# Tuning a minibinder against a Yersinia phage tail assembly protein

The binder covers a two-part surface on its target, a phage tail assembly protein from Yersinia. One part is a helical face of mostly nonpolar side chains. Beside it, a short loop and its flanking residues offer backbone groups for hydrogen bonding.

Target sequence, possibly a single domain: MTKENENIVTLESPVKRGGQEVASITLIKPNAGTLRGVSLAAVANSEVDALIKVLPRMTYPSLTEQEVAALELPDLVALAGKVVGFLSPNSVQ

Starting 82-residue minibinder: SFLREVEEIEIRVRRLLRIVSDPEIRFHLEKLLREVEELKDFIKEKGDNMSEEEEKAVREALIYLNAAANILRQLREKKQNQ

Predicted structure:
Amino acid sequence: MTKENENIVTLESPVKRGGQEVASITLIKPNAGTLRGVSLAAVANSEVDALIKVLPRMTYPSLTEQEVAALELPDLVALAGKVVGFLSPNSVQ
Amino acid sequence: SFLREVEEIEIRVRRLLRIVSDPEIRFHLEKLLREVEELKDFIKEKGDNMSEEEEKAVREALIYLNAAANILRQLREKKQNQ
């Protein structure tokens, strides 16, 4: 098992922005504003439409909704895992 | 318990593998199943002897595996509704 930096995801398929690529995404701990207009249960269950809405609000560099919708499956799953990890009541503070 | 949680994920993934025909989704489900089986073996090996660091790692792995299973199920459902 690997001890990774808890808040950083390295994308296997980097996001292309013109002549640049974004490969390293930092996740920002969500607050109430991050979840505005999005069901907490949908986020907790990794619903794709919910992830498309919350990930732009909790990623640095911020991903767009279009970029999230275009992620390859392994990258989407990695980001989803980090999001859900912030919501776990069993996490040590 | 961790064993019950990982066994529930295993059941869901195996159930999905019985009904999914899309090759891309199947590839990811098969990879996921191997990861679930590896975690299950680790939990069984450790029993009551996990450190706090190992327990944290297991919790994080279970979160990842659940997320993967949920996303793959939803992608299958989306393709059925096209």

Most starting contacts come from the binder's third helix. Its Ile63, Tyr64, Ala68, Ile71 and Leu75 lie along the nonpolar face, while Asn70 and Gln74 reach the loop region.

Structures and outcomes alike are computed, not measured, with each effect drawn from a comparison of modelled interfaces. Every mutant is built on and judged against the incumbent, the best design so far.

## Phe42Met/Glu60Asp

Per the model, binding after Phe42Met/Glu60Asp moves neither up nor down. Neither position holds a lasting target contact before or after. Binder Asn70 stops packing against target Asn45, at no apparent cost.

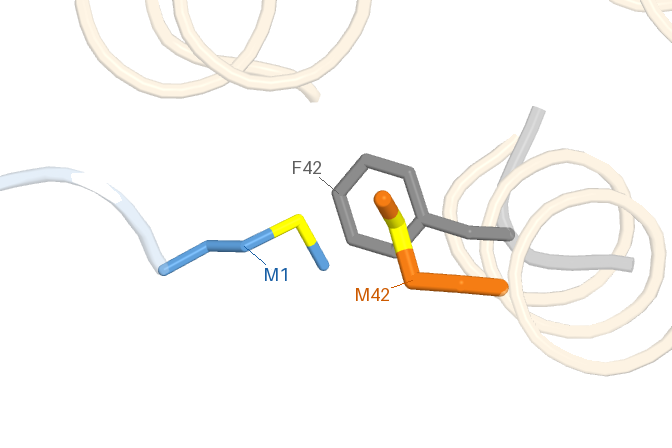
Phe42Met is shown near target Met1, with the old side chain gray, the new one orange and the target blue. The close-ups each come from a single predicted structure, whose polar contacts are dashed; the text counts only contacts that most of the models share.

## Glu5Gln

The Glu5Gln mutant is predicted to keep the incumbent's affinity. The substitution removes a charge from the binder's first helix, where neither side chain engages the target.

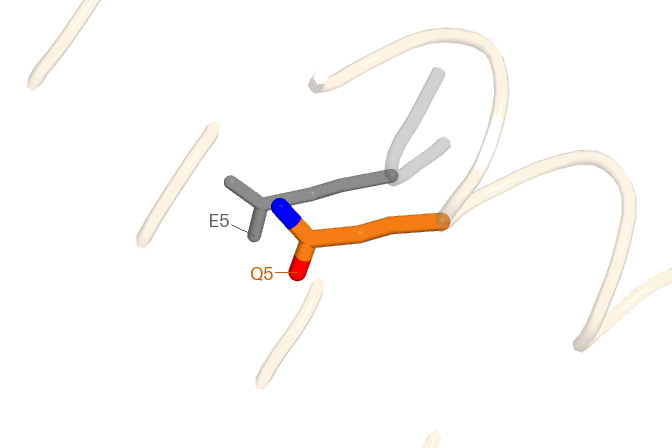
Glu5Gln has no target residue close enough to draw.

## Glu8Ser/Ile11Arg

Here Glu8Ser/Ile11Arg keeps modelled binding steady. The first helix becomes more positive, but both positions stay clear of the interface, which probably explains the indifference.

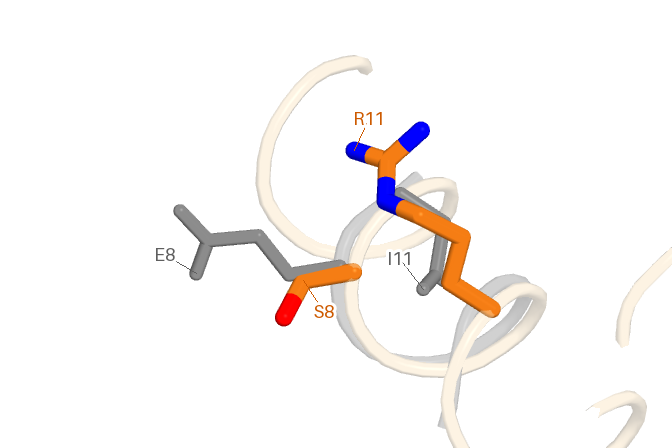
Glu8Ser/Ile11Arg appears with no target residue nearby.

## Ala57Ser/Arg59Tyr

Honestly, Ala57Ser/Arg59Tyr looks like a wash in the prediction. Binder Arg59 only grazes target Asn90, whereas Tyr59 rests against target Ser88 and hydrogen-bonds to it. Ser57 adds a faint touch on target Met1. Added contacts alone need not improve a design.

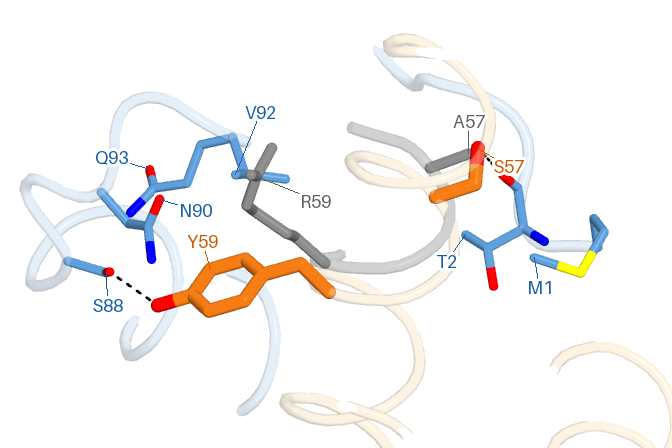
Ala57Ser/Arg59Tyr is shown with target residues including Met1, Ser88 and Asn90.

## Ile11Arg/Leu75Tyr

Computed binding after Ile11Arg/Leu75Tyr stays level with the incumbent. Tyrosine leans on target Leu73 just as leucine does, so the ring finds no new partner. Binder position 11 remains outside the interface.

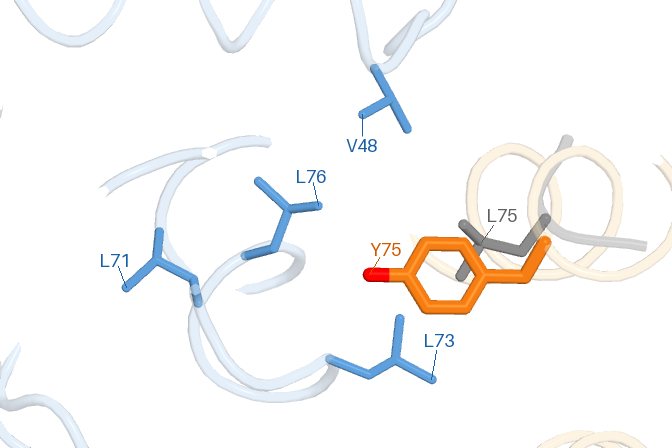
Leu75Tyr appears beside target Val48, Leu71, Leu73 and Leu76.

## Asn70Leu/Gln74Arg

The Asn70Leu/Gln74Arg mutant is expected to lose affinity. In the incumbent, Asn70 hydrogen-bonds to the target backbone at Asn45, and Gln74 does so at Ser46 and Val48. Leucine's side chain cannot make such bonds, and arginine's has a different reach. Either could be responsible, but the mutant cannot be placed reliably on the target.

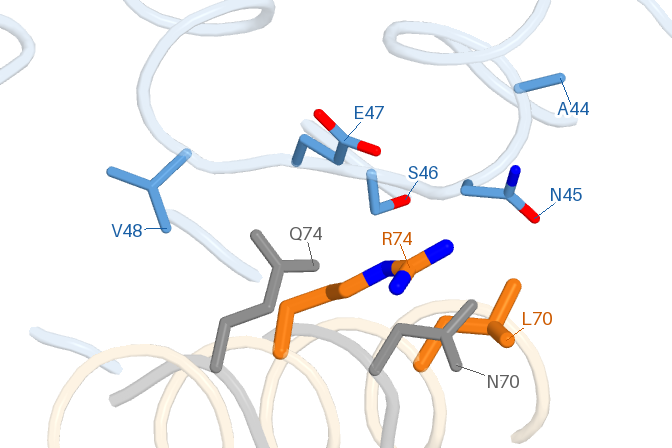
Asn70Leu/Gln74Arg is shown with target Ala44 through Val48.

## Glu5Gln/Leu75Phe

Here Glu5Gln/Leu75Phe leaves predicted binding unchanged. Phenylalanine keeps leucine's contact with target Leu73 and also reaches Val48 and Leu76, while binder Gln5 stays uninvolved. Extra bulk at position 75 again brings no gain.

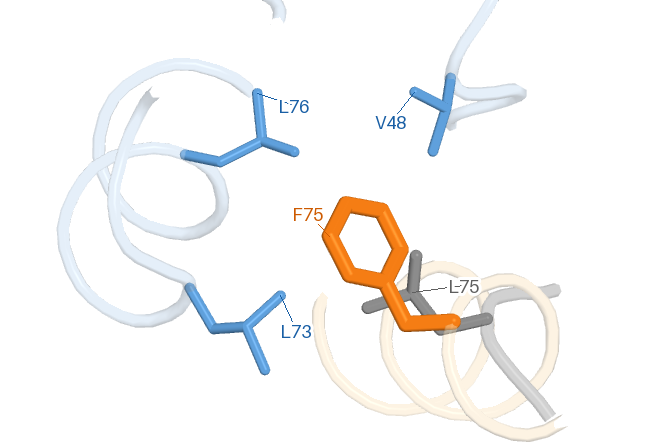
Leu75Phe appears with target Val48, Leu73 and Leu76.

## Ala68Tyr/Asn70Thr

In the model, Ala68Tyr/Asn70Thr looks like a draw. Tyrosine sits on target Val77 as alanine does. Threonine gives up asparagine's backbone hydrogen bond and only brushes target Asn45 and Ser46. That bond may be dispensable, unless the tyrosine compensates for it.

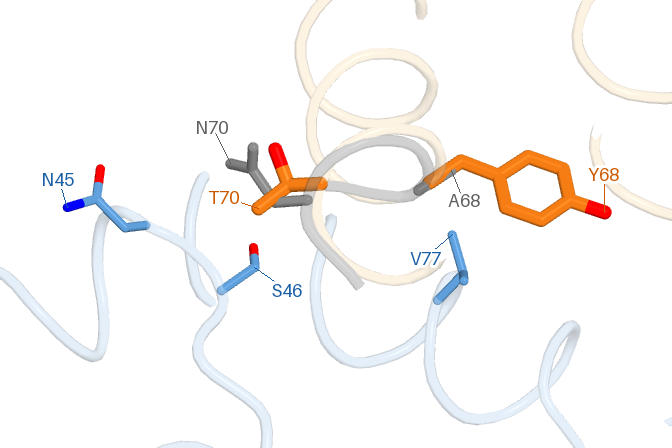
Ala68Tyr/Asn70Thr is shown with target Asn45, Ser46 and Val77.

## Ala57Gly/Gln74Met

Per the model, binding after Ala57Gly/Gln74Met moves downward, and the docking becomes uncertain. Methionine lacks the amide that ties binder Gln74 to the backbone of target Ser46 and Val48, a likely cause. Binder Ala57 has no stable contact to lose, although glycine could loosen its helix.

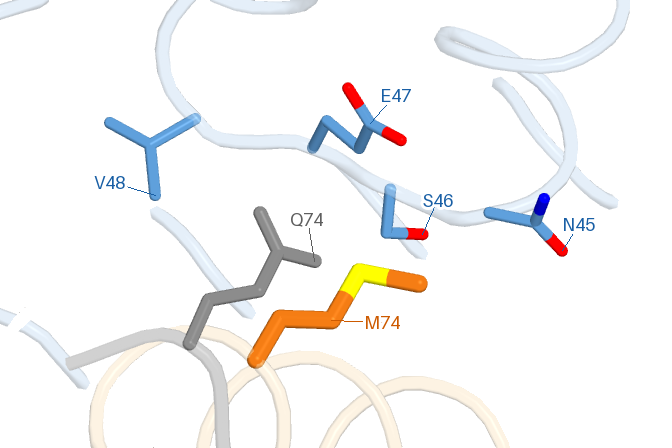
Gln74Met appears beside target Asn45 through Val48.

## Glu24Ala/Leu72Pro

The Glu24Ala/Leu72Pro mutant is predicted to lose affinity and yields no dependable complex. Removing binder Glu24 should ease repulsion from target Glu72, and binder Leu72 only skims target Leu73. The likelier problem is proline, which breaks helical hydrogen bonding and may distort the main binding helix.

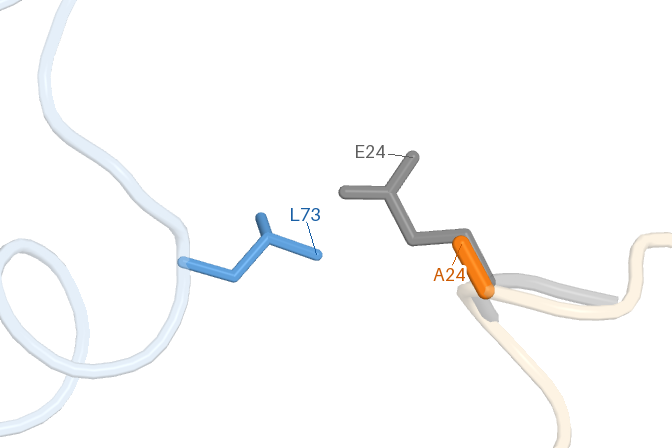
Glu24Ala is laid onto the incumbent's pose near target Leu73.

## Ile63Gln/Ile71Asn

Here Ile63Gln/Ile71Asn lowers computed binding. Binder Ile63 covers target Gly81 and Val84, while Ile71 nestles among target Ser46, Leu51, Leu76 and Val77. The mutant has no clear placement, plausibly because polar amides are costly to bury on this greasy surface. The two effects cannot be separated.

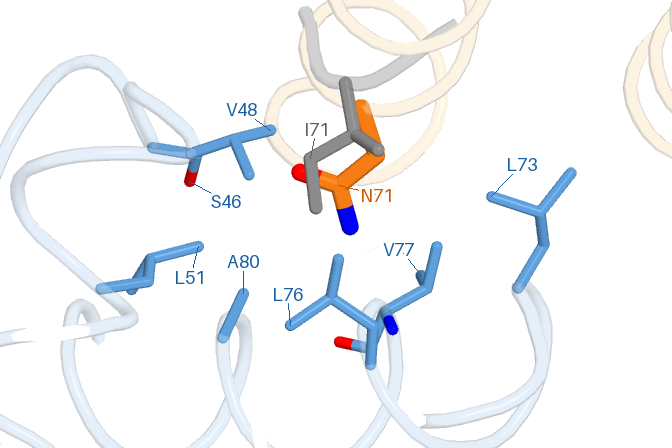
Ile71Asn is overlaid on the incumbent's pose among target residues including Ser46, Leu51, Leu76 and Val77.

## Phe42Ile

Frankly, Phe42Ile looks like a tie in the model. Neither residue at this second-helix position keeps hold of the target, and the starting design remains the incumbent.

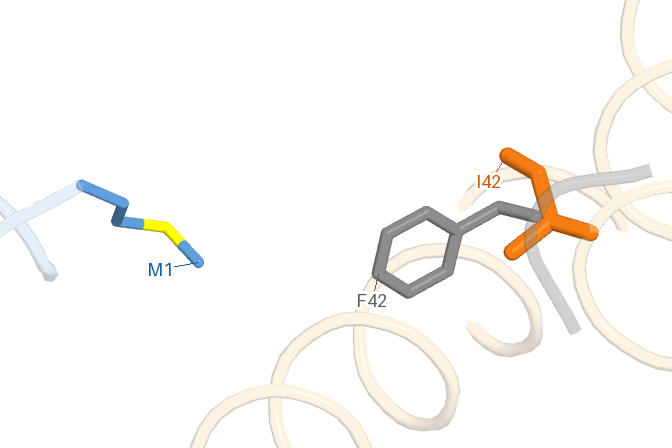
Phe42Ile is shown near target Met1.

## Leu75Ala

Modelled binding after Leu75Ala moves upward, and this mutant becomes the incumbent. Alanine still meets target Leu73. Elsewhere, binder Glu60 comes near the like-charged target Glu6, and binder Asn70 loses its packing on target Asn45, neither an obvious benefit. Since leucine, tyrosine and phenylalanine fare alike, a small side chain may let the helix settle more comfortably.

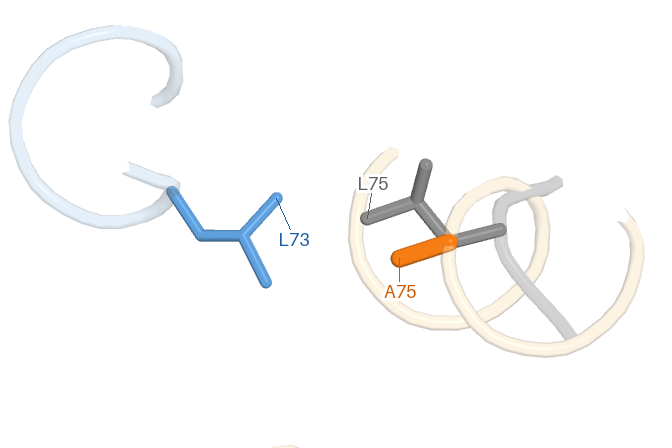
Leu75Ala appears beside target Leu73.

## Ala67Tyr/Ala68Gly

The Ala67Tyr/Ala68Gly mutant is expected to lose a great deal of affinity, with no trustworthy binding arrangement. Binder Ala67 lightly touches target Ser46, Ala80 and Gly81, where a tyrosine may not fit. Glycine at 68 removes the methyl group resting on target Val77 and may also weaken the helix.

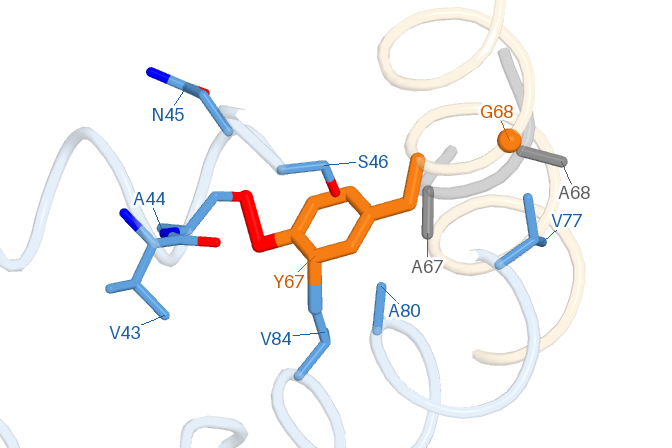
Ala67Tyr/Ala68Gly is shown with target residues including Ser46, Val77 and Ala80.

## Glu5Gln/Tyr64Thr

Here Glu5Gln/Tyr64Thr raises predicted binding, and both substitutions are carried forward. Binder Tyr64 lies against target Ala78, whereas threonine just grazes target Val77 and Gly81. Glu5Gln makes no contact and is neutral alone in the starting design, so threonine is the likelier contributor, perhaps by removing awkward bulk.

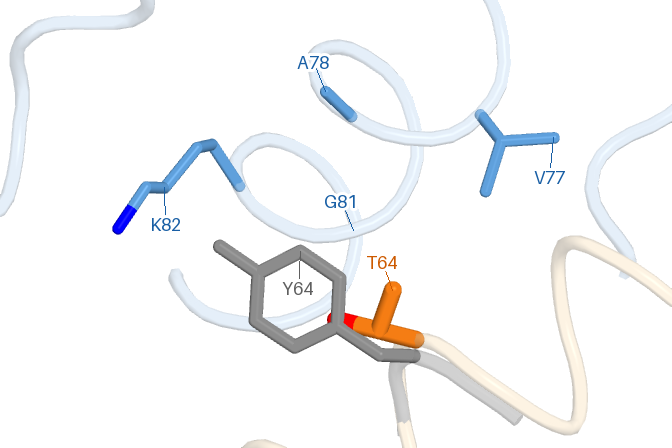
Tyr64Thr appears with target Val77, Ala78, Gly81 and Lys82.

## Ile71Phe/Gln74Val

Honestly, Ile71Phe/Gln74Val looks like a long step backward in the prediction, and its position on the target is unresolved. Phenylalanine may overfill the space isoleucine occupies among target Ser46, Leu76 and Val77. Valine cannot replace glutamine's hydrogen bonds to target Ser46 and Val48.

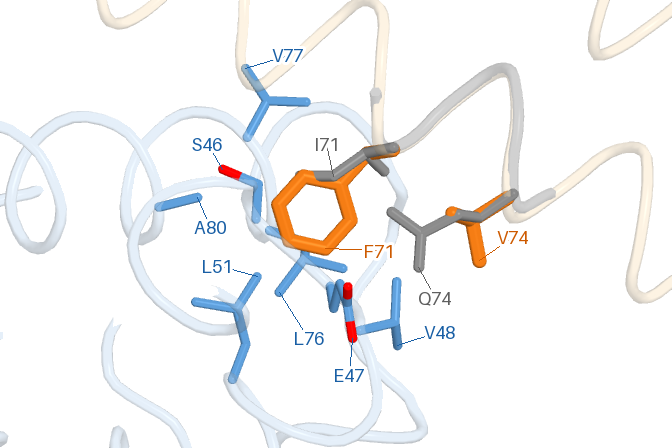
Ile71Phe/Gln74Val is laid onto the incumbent's pose beside target residues including Ser46, Val48, Leu76 and Val77.

## Leu39Asn/Arg76His

Per the model, binding after Leu39Asn/Arg76His moves upward, so both substitutions join the incumbent. Neither position has a persistent target contact before or after, and the contacts do not explain the gain.

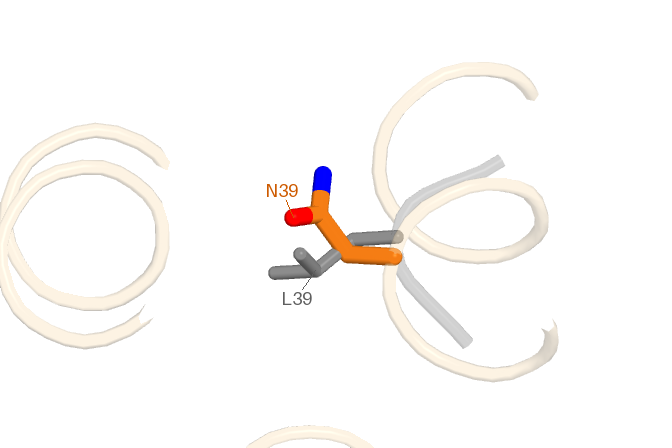
Leu39Asn has no target residue within drawing range.

## His28Tyr/Leu65Gln

The His28Tyr/Leu65Gln mutant is predicted to gain affinity, and both changes are kept. On the incumbent's second helix, His28 rests only on target Pro74, while tyrosine spans Leu73 and Pro74. Its larger ring may cover this nonpolar patch better. Binder position 65 stays off the target, but an indirect contribution remains possible.

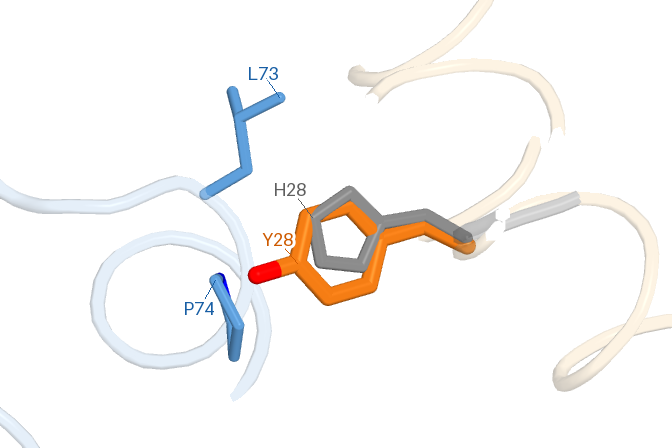
His28Tyr is shown with target Leu73 and Pro74.

## Ala68Trp/Ile71Asn

Here Ala68Trp/Ile71Asn sharply lowers modelled binding and leaves no credible docked structure. Asparagine puts a polar group where isoleucine meets target Ser46, Leu76 and Val77. Tryptophan might crowd target Val77, alanine's partner, though the earlier tolerance of tyrosine at binder position 68 points more toward the loss of Ile71.

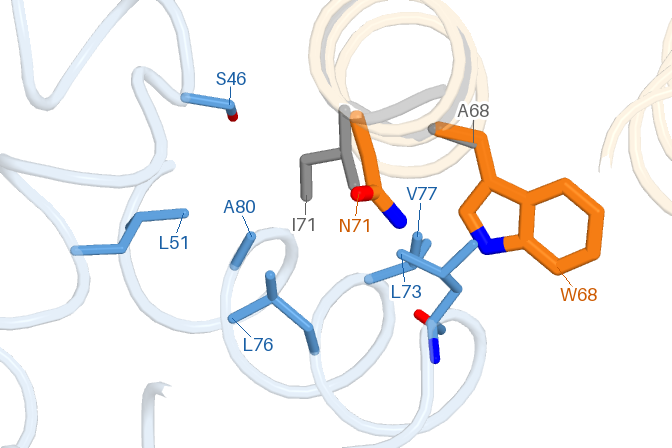
Ala68Trp/Ile71Asn is overlaid on the incumbent's pose with target residues including Ser46, Leu76 and Val77.

## The resulting design and what the target wants

The best design carries Glu5Gln/His28Tyr/Leu39Asn/Tyr64Thr/Leu65Gln/Leu75Ala/Arg76His. It is predicted to bind far better than the starting design, with a confidently modelled interface.

Final sequence: SFLRQVEEIEIRVRRLLRIVSDPEIRFYLEKLLREVEENKDFIKEKGDNMSEEEEKAVREALITQNAAANILRQAHEKKQNQ

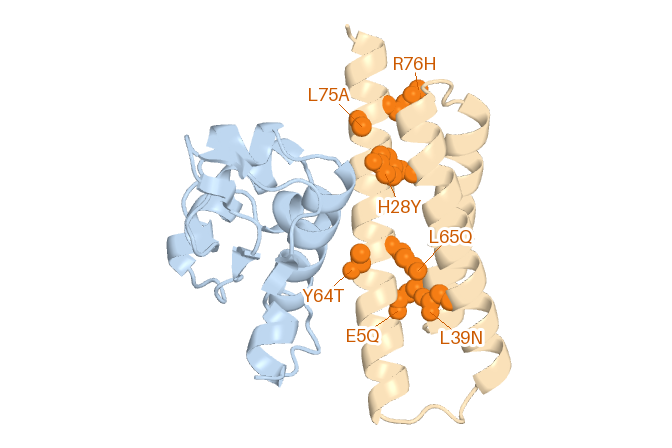
The final complex shows the target in pale blue and the binder in pale orange, with substituted side chains as orange spheres.

The predictions favor a third helix with branched nonpolar side chains at two positions: Ile63 over target Gly81, Val84 and Gly85, and Ile71 against target Ser46, Leu76 and Val77. They also favor an amide at binder position 74, hydrogen-bonded to the backbone of target Ser46 and Val48. Binder Asn70 adds a backbone bond that appears more negotiable, and binder Lys56 keeps an untested salt bridge to target Glu6.

Around these anchors, the modelled preference is for small residues, namely threonine at binder position 64 and alanine at 67 and 75, plus an aromatic Tyr28 over target Leu73 and Pro74. Position 68 accepts alanine or, apparently, tyrosine. Although the evidence comes from paired substitutions, the predictions argue against polar residues at 63 and 71, large rings at 67 and 71, replacing Gln74, and putting proline or glycine in the binding helix.